# Designing a minibinder for an IPExxxVDY family protein

This site asks a binder to solve two chemical problems together: satisfying the backbone hydrogen bonds of a strand edge, and covering aromatic and aliphatic side chains bordered by polar and charged ones. The target is an IPExxxVDY family protein from Flavobacteriaceae, possibly a single domain of it.

Target sequence: MIQFDMCESLIILDQSKNGILTFCNRSKLFQLIFNNLCFELYEWELDAFKEYIHQLDASYWEKQLKHWSQQRKIPISVGKKHFIVLVNKEELIEIKQLLRYEKLQPELIGYHDIDYTFIEN

Starting 65-residue binder: PPALFEEGDIPYFVDIRDADGNVVQDFLLVPEDDEEFEELAASLRASYPGFGVTYIRFRISREPQ

This is the structural model for those sequences.
Amino acid sequence: MIQFDMCESLIILDQSKNGILTFCNRSKLFQLIFNNLCFELYEWELDAFKEYIHQLDASYWEKQLKHWSQQRKIPISVGKKHFIVLVNKEELIEIKQLLRYEKLQPELIGYHDIDYTFIEN
Amino acid sequence: PPALFEEGDIPYFVDIRDADGNVVQDFLLVPEDDEEFEELAASLRASYPGFGVTYIRFRISREPQ
Repeated sequence: MIQFDMCESLIILDQSKNGILTFCNRSKLFQLIFNNLCFELYEWELDAFKEYIHQLDASYWEKQLKHWSQQRKIPISVGKKHFIVLVNKEELIEIKQLLRYEKLQPELIGYHDIDYTFIEN
Repeated sequence: PPALFEEGDIPYFVDIRDADGNVVQDFLLVPEDDEEFEELAASLRASYPGFGVTYIRFRISREPQ
């Protein structure tokens, strides 16, 4: 029954139109927010999610549901069996890009933007 | 091949619409039985007061092609 404090020093790893991926160095948790999805993941859980997303067959699901009028047809299991997140193909591509950190030359950006001042927390 | 659903699962498309009829949320709800559906639906209506919530039950073939 221990309540953990929110991390006040979040590192933004990538951001897109509909989502953001962050990392908290204190808790070692990644946070993925995308539409109605909000995960907090340890690194090994994020790695498992990357593999799941990489193997997800969007064309299969679009074919299975082609007769439905729904705009989002690609289901993503989010760890709760009762709720399954839906995305469309463009959103799936967006999630894949967030998970690759496509804007991920943080070391290059860091060289020019790193504050060399000591940060105590 | 995907194994998202098990035999006996009862999936629903869920749309949540605002007063103007715009879809503000859509997802799949996969209750194990009718009792769980009733519980999830009640929880969902409580979470979205004043919104229209619709459920479309559907079935996915075990064999796609």

All structures and binding effects here come from computation, not measurement. Each trial mutates the template, the best binder so far, and is compared with it.

At the start, binder Leu28 and Val30 pair their backbones with target Ile84 and His82, while binder loops reach the target's helical Trp61 and Leu65.

## The strands and flanking loops

Trial 1 is D15Q + L29V. Binder Asp15 grazes target Gln70, and Leu29 grazes target His82. With these mutations, binding would probably be compromised. No reliable docked structure emerges, which such light contacts do not explain.

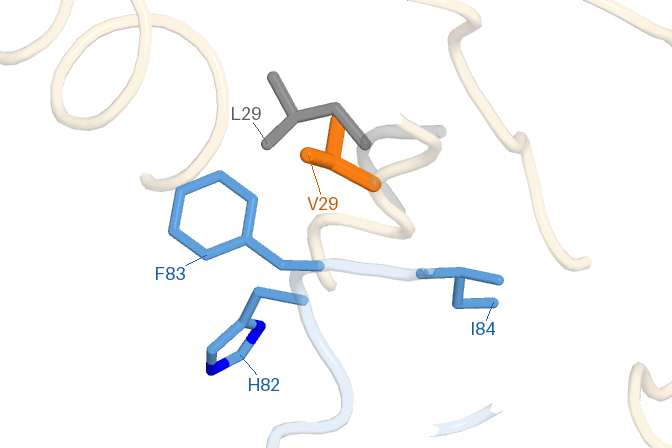
L29V overlaid on the template pose near target His82, Phe83 and Ile84, with the old side chain gray, the new one orange and target residues blue. These views use one predicted model apiece and draw its polar contacts as dashes; the text follows the consensus of the predictions, so the two can differ.

Trial 2 is F5Y + E32D. Binder Phe5 rests against target Trp61, and Glu32 only skims target Lys81. The pair yields a predicted tighter binder and becomes the template. Tyr5 brushes target Trp68, while Asp32 brushes target Lys81 and His82. The binder shifts, bringing Pro1 against target Tyr60 and letting the Val23 backbone hydrogen-bond to target Arg72. This repositioning may matter more than either side chain's contacts.

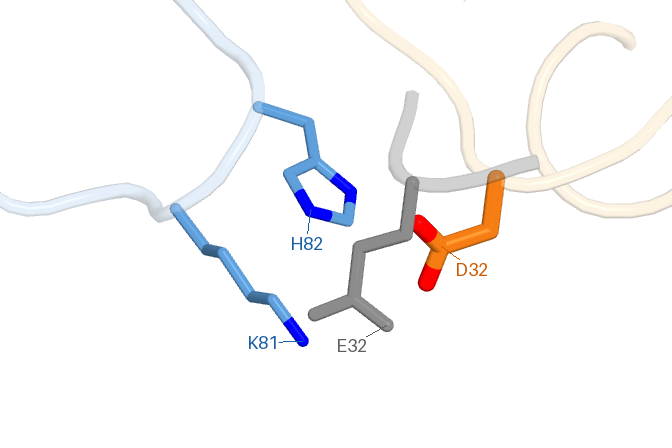
E32D beside target Lys81 and His82.

Trial 3 is D15M + Y48D. Binder Asp15 now hydrogen-bonds to target Gln70; Tyr48 bonds to the target's Asn35 backbone and lies against Asn36 and Leu37. The computed verdict is detrimental, with no dependable pose. Methionine is a poor hydrogen-bond partner and aspartate lacks tyrosine's reach and ring, so either could be responsible.

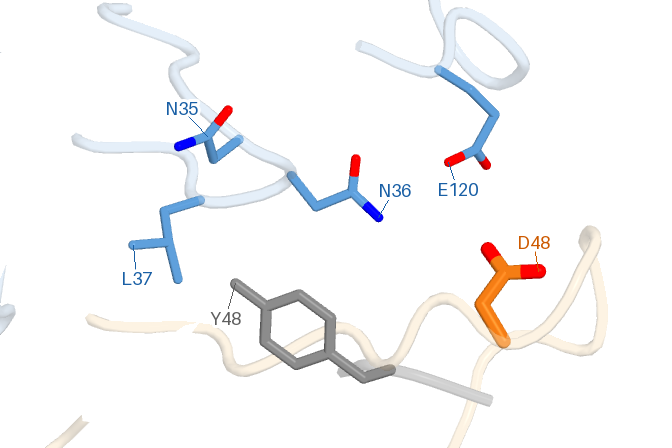
Y48D overlaid on the template pose near target Asn35, Asn36 and Leu37.

Trial 4 is L28N + L29E. Binder Leu28 pairs with the target's Ile84 backbone and covers Ile84 and Leu86; Leu29 meets target Phe83. The change sharply decreases predicted affinity, and the complex becomes uncertain. Burying polar groups against these hydrophobic residues probably costs hydration without repayment.

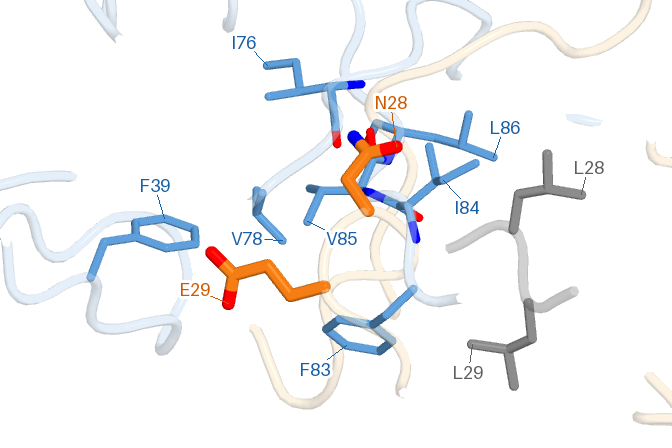
L28N + L29E overlaid on the template pose near target Phe83, Ile84 and Leu86.

Trial 5 is L4F + V23W. Binder Leu4 nestles among target Trp61, Pro75 and Ile84, and the Val23 backbone bonds to target Arg72. Were both replaced, binding would probably suffer. The variant finds no convincing placement, perhaps because one or both larger rings crowd their surroundings.

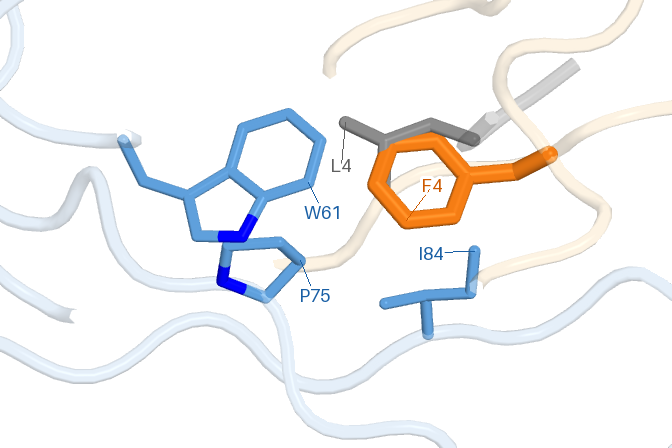
L4F beside target Trp61, Pro75 and Ile84.

Trial 6 is F13Y + L28I. Binder Phe13 contacts target Trp68, Gln70 and Leu86, while Leu28 holds target Ile84 and Leu86. The pair yields a much looser binder in the prediction, without a trustworthy pose. An added hydroxyl and a relocated branch may fit poorly together around target Leu86.

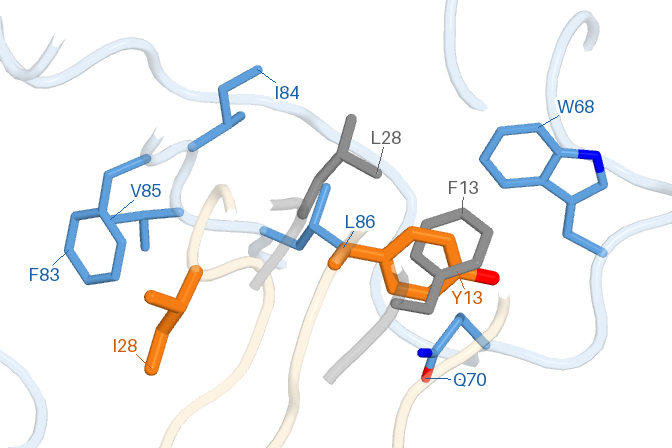
F13Y + L28I overlaid on the template pose near target Trp68, Gln70, Ile84 and Leu86.

## The C-terminal loop

Trial 7 is F58E + S61P. In this template, neither binder Phe58 nor Ser61 touches the target consistently. The computed verdict is beneficial, and both mutations carry forward. Glu58 grazes target Trp68 and Pro61 grazes target Gln64; binder Ile60 gains target Trp68 and Leu40 gains target Phe83, although some other contacts lapse. Proline may stiffen the loop, and glutamate may suit an exposed position, but their contributions are not separated.

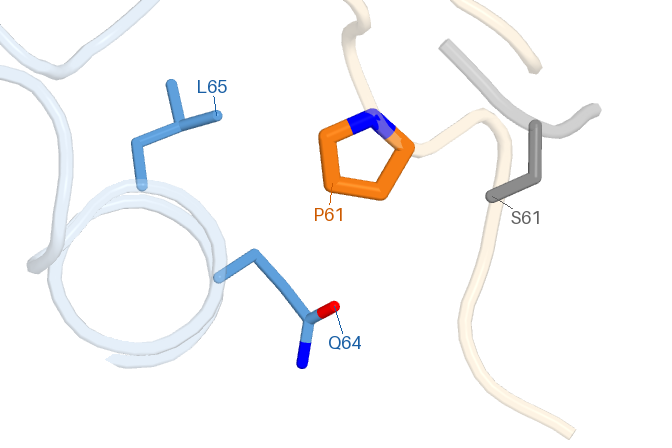
S61P beside target Gln64 and Leu65, with the earlier binder overlaid on the new pose.

## The paired strand and its neighbors

Trial 8 is F27H + E36N. Binder Phe27 lies against target Leu37 and Val85, and Glu36 contacts and hydrogen-bonds to target His82. Predicted affinity falls steeply, and no credible pose remains. Histidine may be too polar for that patch, and asparagine may fall short of His82.

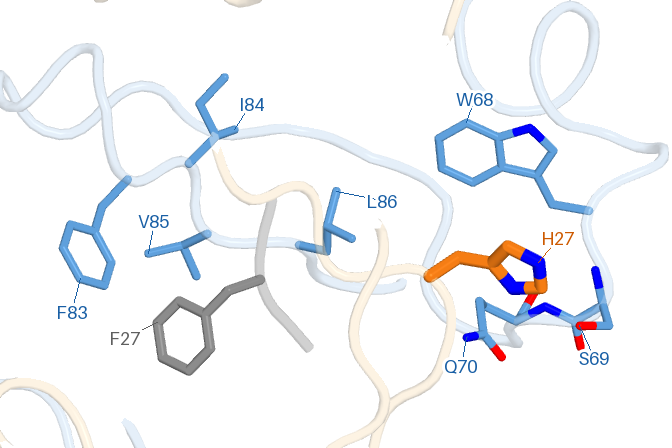
F27H overlaid on the template pose near target Phe83, Val85 and Leu86.

Trial 9 is F13L + L28I. Binder Phe13 spans target Trp68, Gln70 and Leu86, while Leu28 touches target Trp68, Ile84 and Leu86. With both swapped, binding would probably be about the same, so the template stays. Leu13 retains only Trp68, but Ile28 keeps the backbone pairing and covers Ile84 and Leu86. Binder Asp26 loses its salt bridge to target Arg72, while Phe27 regains target Phe83. Isoleucine therefore seems acceptable at 28 in this setting, despite trial 6.

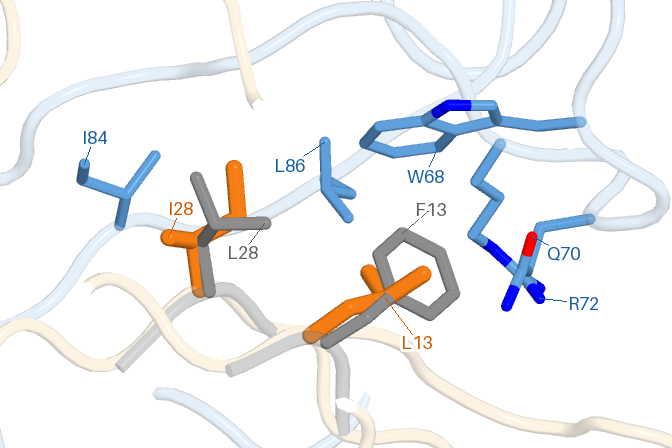
F13L + L28I among target Trp68, Gln70, Ile84 and Leu86.

Trial 10 is V30L + D32E. Binder Val30 bonds to target His82 through its backbone, and Asp32 skims the same residue. The pair yields a binder predicted to match the template, which is retained. Leu30 keeps the pairing and contacts target His82 and Ile84; Glu32 forms a salt bridge with target Lys81. Binder Leu28 and Leu40 lose target Trp68 and Phe83 respectively, possibly offsetting those gains.

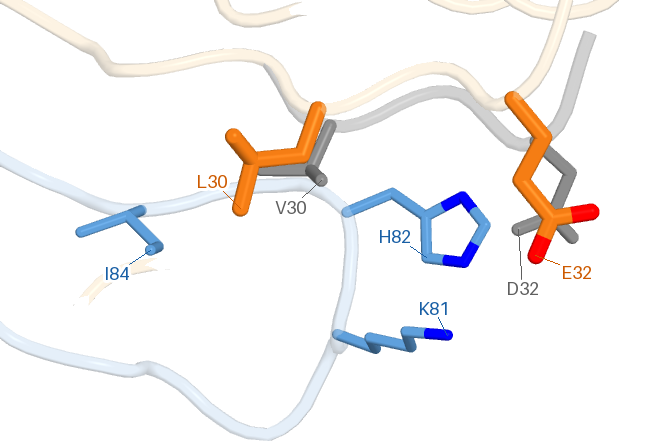
V30L + D32E beside target Lys81, His82 and Ile84.

Trial 11 is F27H + L29I. Binder Phe27 covers target Leu37 and Val85, and Leu29 meets target Phe83. The computed verdict is strongly detrimental, with the docking unresolved. Histidine at 27, shared with trial 8, is the likelier cause, though it is never tested alone.

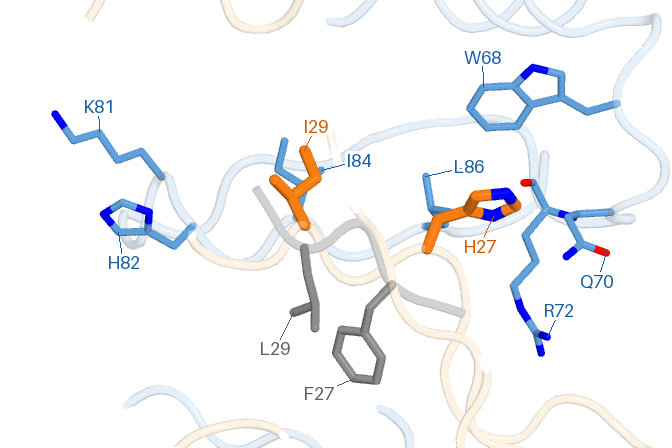
F27H + L29I overlaid on the template pose near target His82, Ile84 and Leu86.

Trial 12 is F27Y + E36D. Binder Phe27 again starts against target Leu37 and Val85, with Glu36 bonded to target His82. The change leaves predicted affinity essentially unaltered and is not kept. Tyr27 preserves both contacts and adds target Phe83. The shorter Asp36 hardly reaches His82, but binder Asp32 supplies a hydrogen bond to it, perhaps compensating.

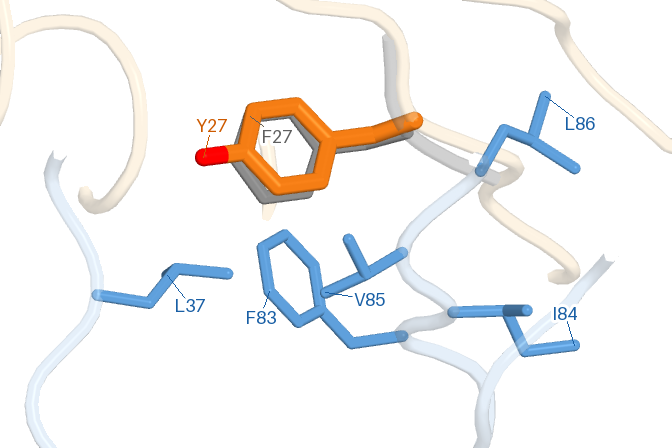
F27Y beside target Leu37, Phe83 and Val85.

Trial 13 is F13L + D26I. Binder Phe13 touches target Trp68, Gln70 and Leu86. Asp26 contacts target Arg72 and Leu86, forming a salt bridge with the first and backbone bonding with the second. With these mutations, binding would probably weaken. Leu13 keeps only Trp68, and Ile26 preserves the backbone pairing but cannot form the salt bridge. Trial 9 tolerates both Leu13 and a broken bridge, so a nonpolar group beside arginine may be the added cost.

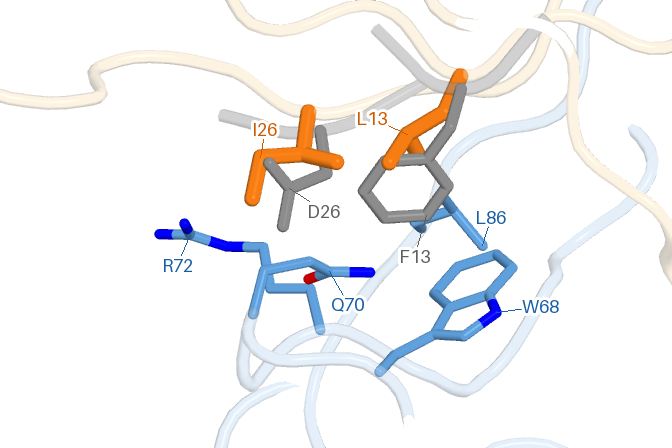
F13L + D26I among target Trp68, Gln70, Arg72 and Leu86.

Trial 14 is L28D + L29N. Binder Leu28 sits against target Trp68, Ile84 and Leu86, and Leu29 against target Phe83. The pair yields a far looser predicted binder with no well-defined pose. As in trial 4, polar side chains probably cannot replace this hydrophobic cover.

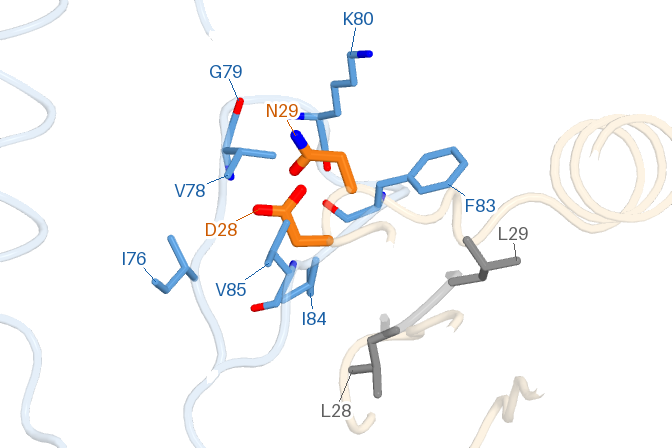
L28D + L29N overlaid on the template pose near target Phe83, Ile84 and Val85.

## The binder's sheet and N-terminal loop

Trial 15 is F13Y + Q25N. Binder Phe13 contacts target Trp68, Gln70 and Leu86, and Gln25 hydrogen-bonds to the target's Leu86 backbone. The computed verdict is strongly beneficial, making this the template. Tyr13 keeps Gln70 and Leu86, while Asn25 just brushes target Asn36. The binder shifts: Asp26 leaves target Leu86, Phe27 meets target Phe83, and Val30 settles against target His82 and Ile84. Better seating along the strand may explain the gain. Given trial 6, tyrosine's value at 13 appears to depend on its surroundings.

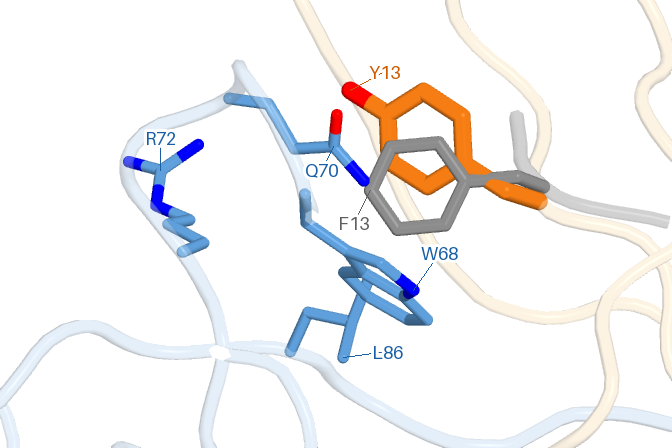
F13Y beside target Trp68, Gln70, Arg72 and Leu86.

Trial 16 is A3P + F27Y. Binder Ala3 has no lasting target contact, and Phe27 rests on target Phe83. The change greatly decreases predicted affinity, leaving no reliable pose. Proline may distort the loop carrying binder Leu4, or the shifted interface may no longer accommodate the hydroxyl tolerated in trial 12.

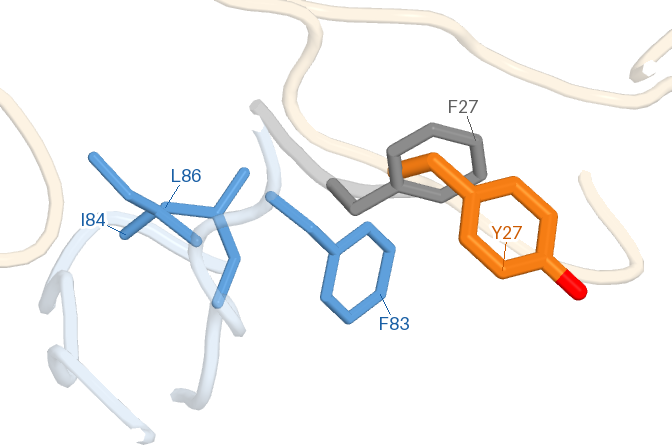
F27Y overlaid on the template pose near target Phe83, Ile84 and Leu86.

Trial 17 is V24E + F27L. Binder Val24 grazes target Asn36, and Phe27 contacts target Phe83. If these were replaced, binding would probably be compromised. Glu24 hydrogen-bonds to Asn36, and Leu27 meets target Val85 instead of Phe83. As the binder shifts, Glu58, Ile60 and Pro61 lose packing against target Trp68, Leu65 and Trp61 respectively. Those losses may outweigh the new hydrogen bonds.

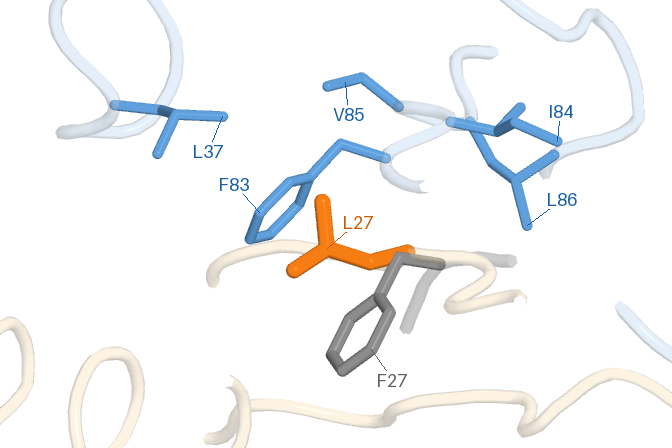
F27L beside target Leu37, Phe83 and Val85.

Trial 18 is Y13F + F27Y. Binder Tyr13 touches target Gln70 and Leu86, and Phe27 touches target Phe83. The pair yields a much looser predicted binder. Phe13 contacts target Trp68 and Leu86, and Tyr27 spreads over target Leu37, Phe83 and Val85. The pose moves, separating binder Val30 from target Ile84 and Pro64 from target Trp61. Either mutation could undo the seating reached in trial 15.

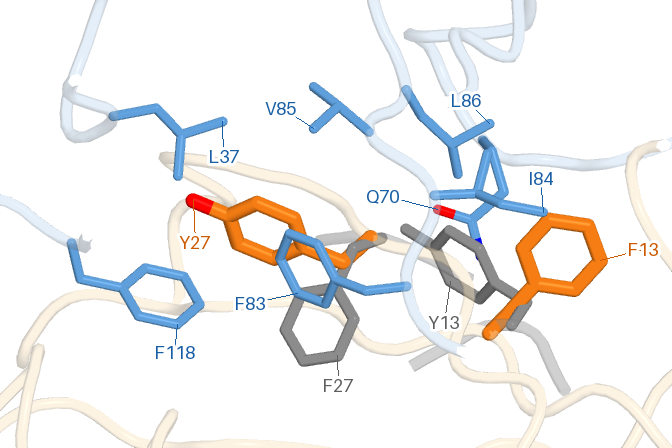
Y13F + F27Y among target Leu37, Gln70, Phe83, Val85 and Leu86.

## The whole interface

The best design comes from trial 15 and carries F5Y + F13Y + Q25N + E32D + F58E + S61P. It is predicted to bind far better than the start, with a confidently modelled interface.

Final binder: PPALYEEGDIPYYVDIRDADGNVVNDFLLVPDDDEEFEELAASLRASYPGFGVTYIRERIPREPQ

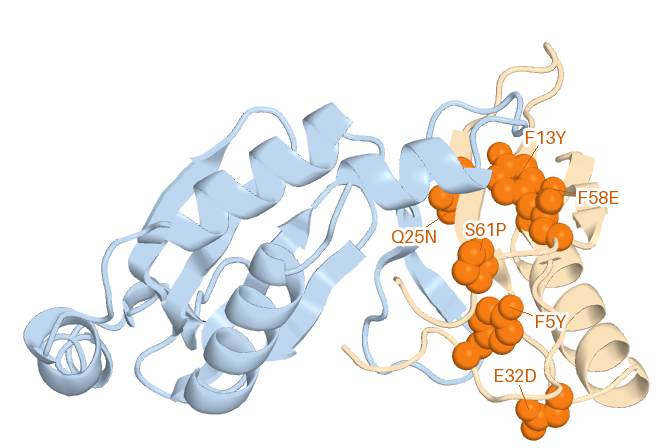
The final complex, with the target pale blue, the binder pale orange and side chains that differ from the start as orange spheres.

The predictions favor a hydrophobic binder strand whose positions 28 and 30 pair with the backbone of target Ile84 and His82. Leucine, or in one setting isoleucine, suits 28; valine or leucine suits 30. Phe27 covers target Phe83, and Tyr13, introduced together with Asn25, meets target Gln70 and Leu86. Acidic Asp26 and Glu36 engage target Arg72 and His82 at the margins.

Around the target's Tyr60, Trp61, Leu65 and Trp68, the favored design offers nonpolar Leu4, Ile60, Pro61 and Pro64, with Glu58 hydrogen-bonding to Trp68.

The predictions argue against polar pairs at binder positions 28 and 29, histidine at 27, and tyrosine at 27 in the final setting. Every variant replacing Leu29 also fares worse, although each carries a second mutation. Extra local contacts appear to help only when the strand and loops remain seated together.